# Mutating a minibinder against a PDC sensor domain

The target was a PDC sensor domain-containing protein from Nostocales, possibly just one domain of it: MSKKITAKNRAEIETALEELAKNFAPNPANIDSIFCKLINYLNHQPLIFGAAFAFSPKIFKMSPFVYRGDNGMEYKDIAQSIDYTTAIWYEVPVNQKKALWSVPYFDFGRSGESLLLTTYSIPLFQDGDQSLIGVLTSDLMLAKIIEPISVCEPVLH

The starting design was a 72-residue helical minibinder: SIKESIRILGKLAQYNKDPEFTIKQSKNLIKQVKKSKEFSEKEKENIAFALKSIIFFAEGDDDDVFDFVFEN

The site centered on a hydrophobic stretch of the target, W101, V103, P104 and F106. Binder helix 1 also reached the target's polar E91, N95 and Q96, helix 3 lay across the center, and helix 4 met target I5, R10 and L140. All structures, and all verdicts on binding, came from computation rather than measurement.

## 1. K42A/N46A

Binder K42 and N46, in helix 3, only grazed the target, the first at K144 and the second around F106 and I145. The double alanine was computed to be favorable and became the working design. A46 packed against target F106 and I145, and binder F70 gained a backbone hydrogen bond to target I5. A small nonpolar residue probably suited that greasy patch better than an amide, though neither mutation was tested alone.

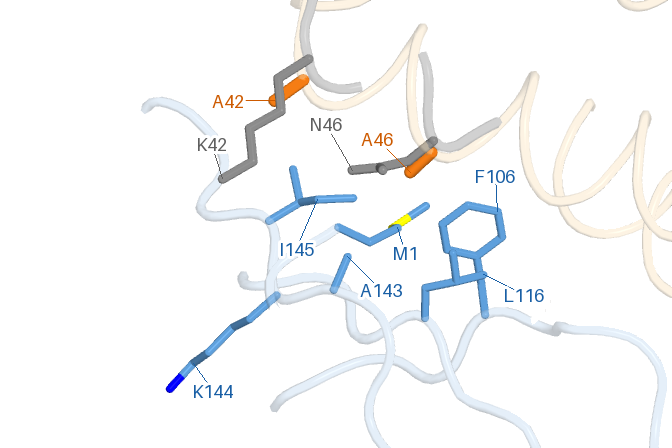
N46A and K42A near target F106, K144 and I145, with old side chains gray, new ones orange and target residues blue. The close-ups each come from a single predicted structure, whose polar contacts are dashed; some don't hold up in repeat predictions, and the text doesn't count them.

## 2. D62E/E71N

D62 in binder helix 4 had no lasting contact, while E71 in the tail brushed target K4 and I5. This candidate outperformed the working design in silico, and both mutations were carried forward. N71 settled against target K4, whereas E62 still had no steady partner. Closer packing of the tail may have helped.

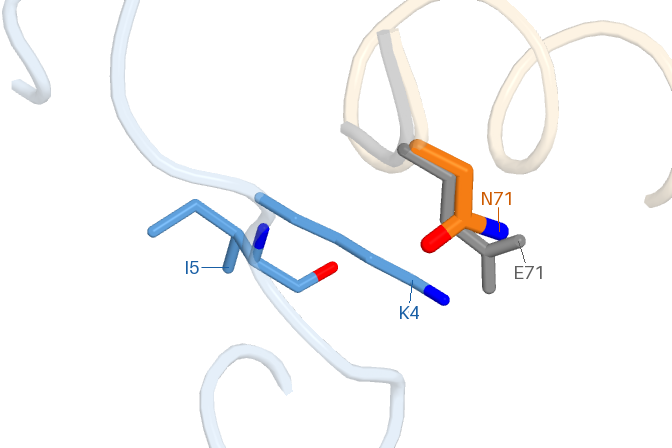
E71N beside target K4 and I5.

## 3. K24A/F57V

Binder K24 sat off the interface in helix 2, and F57 in helix 3 rested on target S102 and V103. Predicted binding was about the same, so the working design stood. V57 still reached target V103, suggesting that a ring was unnecessary there.

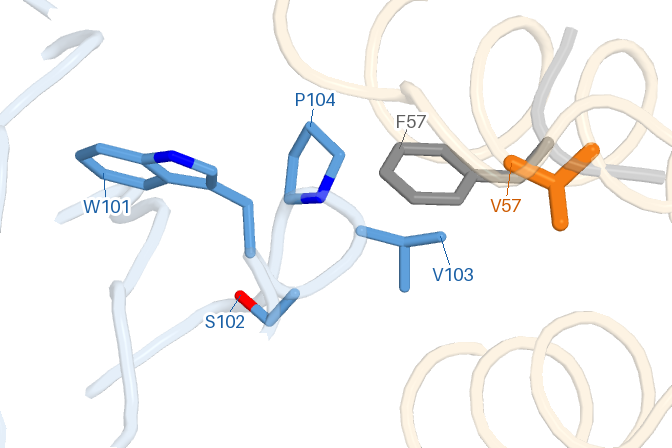
F57V with target W101 through P104.

## 4. E45S/F57V

The same valine was paired with a mutation at helix 3's E45, which skimmed target M1. The pair was computed to be neutral and was not kept. S45 made no steady contact. Binder D64 gained a salt bridge to target R10 while binder F70 lost its backbone hydrogen bond, so gains and losses may have canceled.

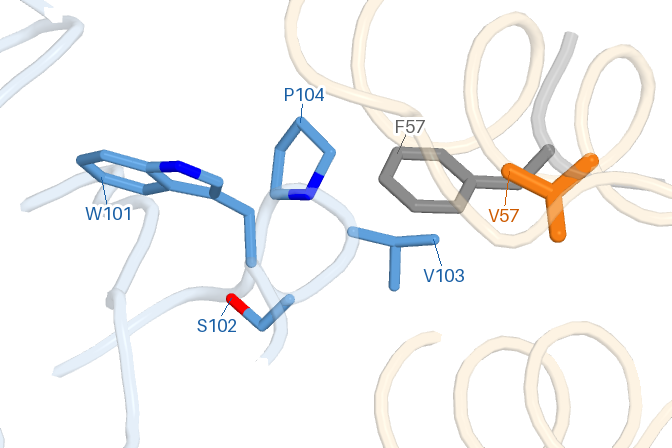
F57V near target S102 and V103.

## 5. K3Y/Y15L

In helix 1, K3 touched target F106 and hydrogen-bonded to S114, while binder Y15 hydrogen-bonded to target E91 and N95. By the model, this candidate was about as likely to bind, and it was set aside. Y3 lay against target F106 and F108, and L15 against target V92 and N95. Either the lost hydrogen bonds mattered little or new contacts made up for them.

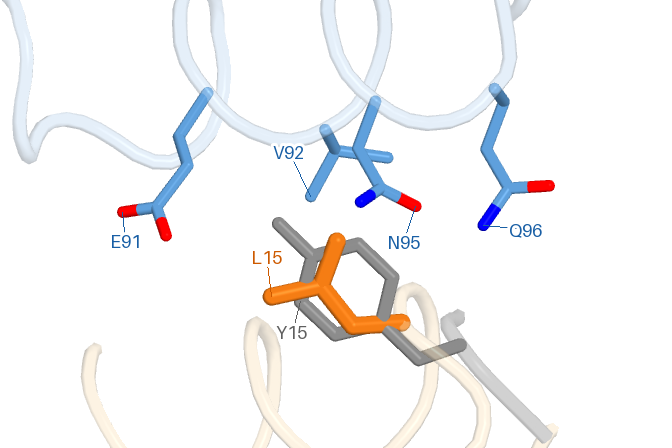
Y15L among target E91, V92, N95 and Q96.

## 6. Y15P/F70Y

Y15 was mutated again, together with helix 4's F70, which nestled among target I5, R10, W101, T118 and L140. The pair was predicted to destabilize the complex severely. Both new residues kept only glancing contact. Proline probably distorted helix 1, and the tyrosine hydroxyl may not have fitted the largely nonpolar pocket.

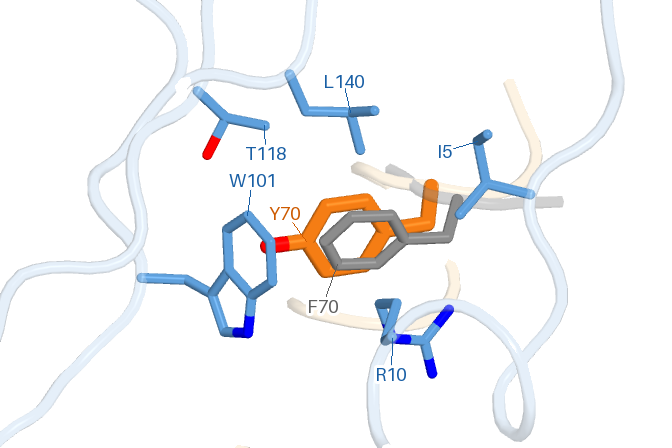
F70Y with target I5, R10, W101, T118 and L140.

## 7. K11N/F49W

K11 in helix 1 formed a salt bridge with target E91 and a hydrogen bond to the T86 backbone. Binder F49 in helix 3 leaned on target M1 and L116. The candidate underperformed badly in silico. The binder shifted, leaving N11 scarcely touching target I88 and W49 on target L142. Losing lysine's reach and charge, adding a larger ring, or both could have been responsible.

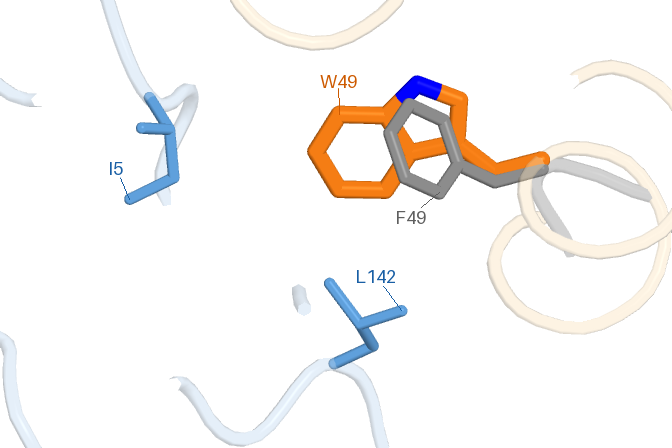
F49W near target I5 and L142, with the old binder laid onto the new pose.

## 8. Q14W/F49Y

Q14 in helix 1 hydrogen-bonded to the backbone of target W101 and V103, and binder F49 contacted target M1 and L116. This candidate was far less likely to bind, by the model. No reliable bound arrangement emerged, so there were no new contacts to interpret. Tryptophan plausibly could not fit where glutamine had.

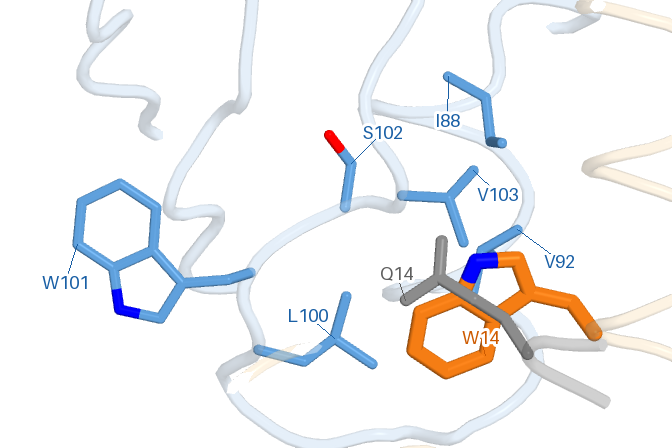
Q14W with target V92, W101 and V103.

## 9. G10A/S53A

G10 in helix 1 lay just within reach of target I88 and V103, and S53 in helix 3 sat on target P104. The mutant was predicted to bind worse. A10 pressed on target V103 and A53 stayed on P104, but binder K3 and I6 lost their packing on target F106. The added methyl at position 10 may have nudged helix 1 outward.

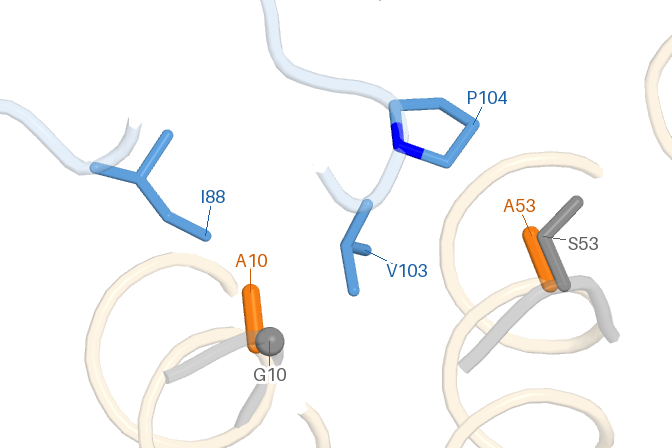
G10A and S53A beside target I88, V103 and P104.

## 10. E43Y/I54L

In helix 3, E43 lay near the target's like-charged E147, and binder I54 touched target V103. The change was computed to be unfavorable. Y43 picked up target F106, I145 and P148, and L54 retained V103, but binder Y15, F49 and F57 each lost some packing. Those losses perhaps outweighed any relief from charge repulsion.

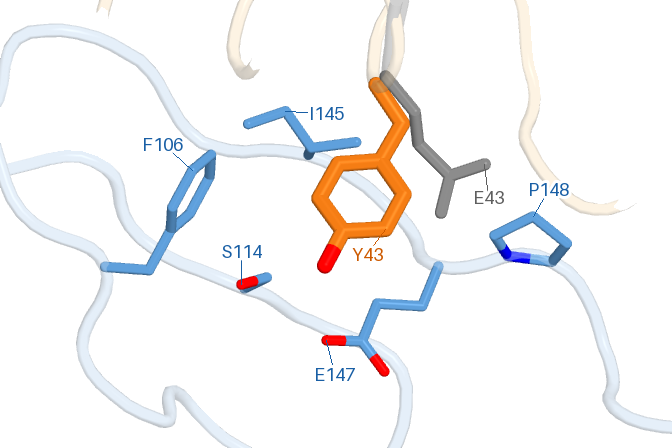
E43Y near target F106, I145, E147 and P148.

## 11. Q14F/N71I

Binder Q14 gripped the target backbone, and N71 in the tail rested on target K4. Predicted binding was much worse. F14 packed among target V92, L100, S102 and V103 without glutamine's hydrogen bonds. I71 made only faint contacts, and neighboring F70 lost its backbone bond to target I5. Nonpolar contact apparently could not replace these polar links.

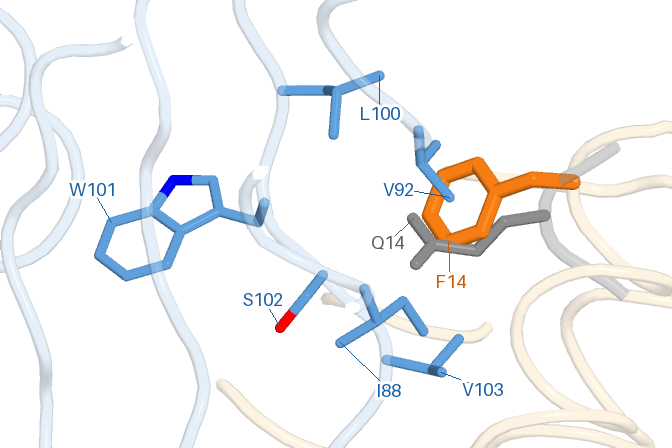
Q14F among target V92, L100, S102 and V103.

## 12. R7Q/A50E

R7 in helix 1 hydrogen-bonded to the target T86 backbone, while A50 in helix 3 hovered over target P104, F106 and L116. The pair was computed to be strongly unfavorable. Q7 lost steady contact, E50 pushed into the hydrophobic patch, and binder K3 and I6 came off target F106. Burying a carboxylate was probably costly, possibly compounded by the missing hydrogen bond.

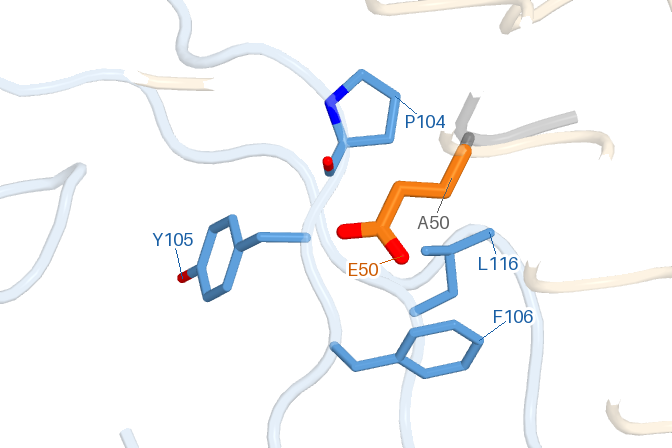
A50E facing target P104, Y105, F106 and L116.

## 13. Y15F/I54W

Binder Y15 bonded to target E91 and N95, and binder I54 sat on target V103. In silico, the candidate underperformed by a wide margin. F15 kept most of its packing but no hydrogen bonds, W54 bonded to the target P104 backbone, and helix 1 lost packing on target F106. Since candidate 5 tolerated losing the Y15 hydroxyl, tryptophan's bulk was the likelier culprit.

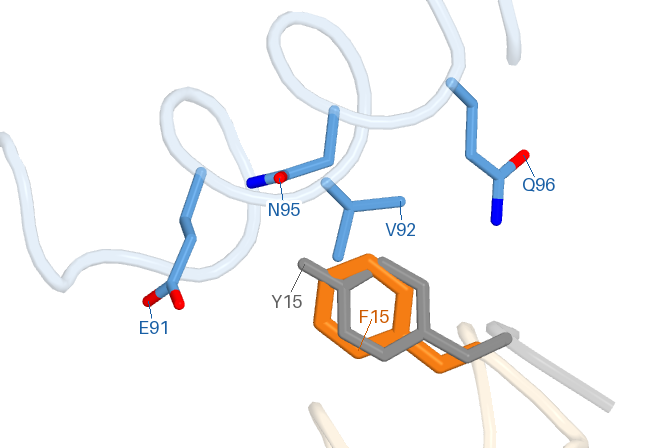
Y15F with target E91, V92, N95 and Q96.

## 14. I6M/F66H

I6 in helix 1 contacted target F106, and F66 in helix 4 lay against target R10 and W101. These mutations were predicted to destabilize the complex. Both replacements kept the same partners, so the contacts offered little explanation.

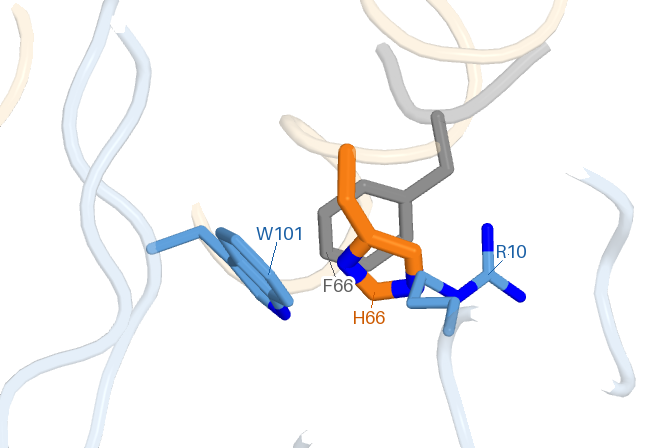
F66H beside target R10 and W101.

## 15. E45W/F57E

Binder E45 lightly touched target M1, while binder F57 covered target S102 and V103. The candidate performed on par with the working design in silico and was not adopted. W45 merely brushed target A143, and E57 held on to target V103. Tolerance of both valine and glutamate suggested that position 57 was a forgiving edge site.

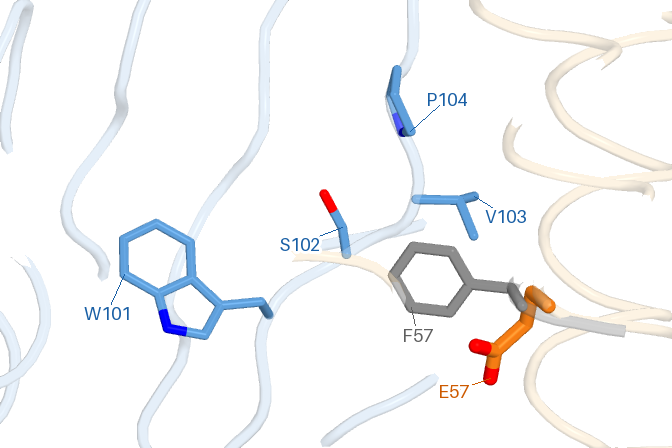
F57E near target W101 through P104.

## 16. Y15W/F66Q

Two binder aromatics were replaced: Y15, bonded to target E91 and N95, and F66, packed against target R10 and W101. The model made this candidate much less likely to bind. W15 packed without hydrogen bonds, and Q66 left target W101 and hardly reached R10. Together with candidate 14, this hinted that position 66 needed a hydrophobic ring, although W15 could have shared the blame.

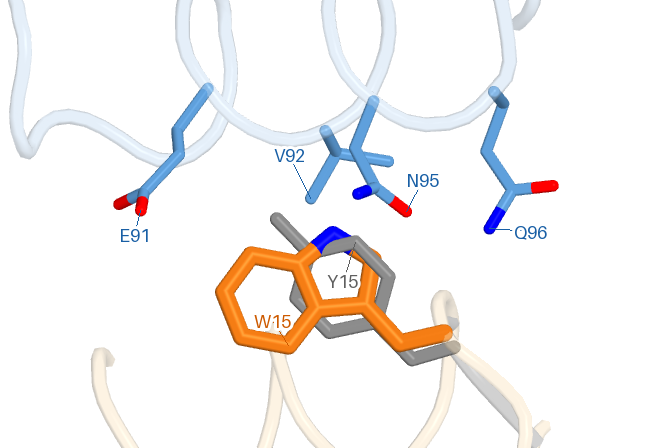
Y15W beside target E91, V92, N95 and Q96.

## 17. K11R/Q14L

In helix 1, K11 paired with target E91, and Q14 bonded to the backbone of target W101 and V103. The mutant was predicted to bind far worse. R11 preserved lysine's salt bridge and hydrogen bond, but L14 could not make glutamine's side-chain bonds. That pointed to position 14, in keeping with candidates 8 and 11.

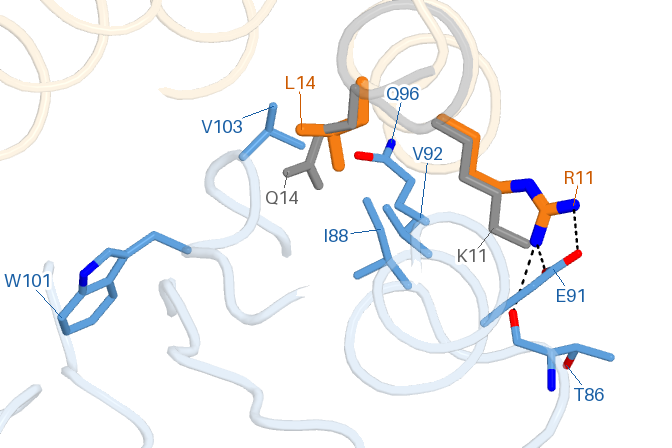
Q14L and K11R with target T86, E91, W101 and V103.

## 18. S53A/V65F

Binder S53 touched target P104, while V65 in helix 4 had no consistent contact. The pair was predicted to stabilize the complex and was kept. A53 remained on target P104, now joined by binder F49, and F65 reached target V103 and P104. The longer side chain probably helped cover this nonpolar ridge. S53A had also appeared in the unfavorable candidate 9, so its own contribution stayed unclear.

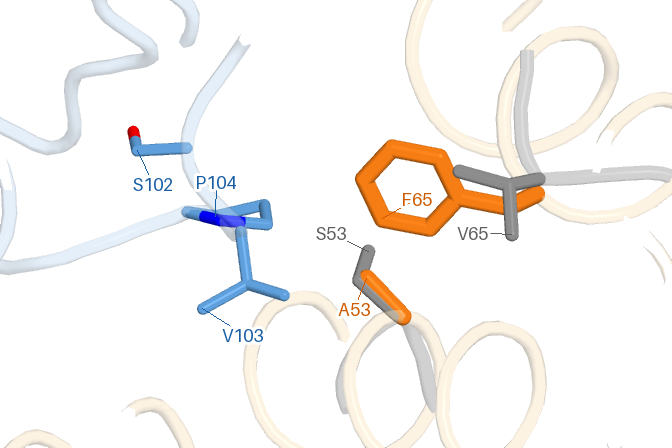
V65F and S53A around target S102, V103 and P104.

## What this target wants from a binder

The best design overall was candidate 18, which carried K42A/N46A/S53A/D62E/V65F/E71N. It had a confidently modeled interface and was predicted to bind far better than the start.

Final sequence: SIKESIRILGKLAQYNKDPEFTIKQSKNLIKQVKKSKEFSEAEKEAIAFALKAIIFFAEGDEDDFFDFVFNN

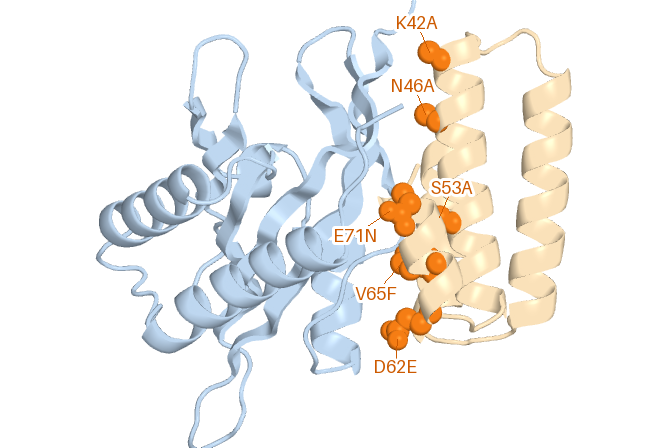
The final complex, with the target pale blue, the binder pale orange and side chains that differ from the start as orange spheres.

Because mutations came in pairs, preferences at single positions are inferences. On helix 1, the predictions favored glutamine at 14 to bond with the backbone of target W101 and V103. They also favored keeping long basic residues at 7 and 11, both reaching target T86 and the latter pairing with E91.

Over the hydrophobic center, they favored small side chains where the binder came close (G10, A46, A50) and isoleucine at 54. On helix 4 they favored phenylalanines: F65 on target V103 and P104, F66 on target R10 and W101, and F70 in the pocket by target I5. Binder positions 45 and 57 tolerated varied chemistry.

The predictions argued against trading the Q14 amide for a hydrophobic group, putting proline in helix 1, placing charge at 50, adding bulk at 10, 49 or 54, and making 66 or 70 more polar.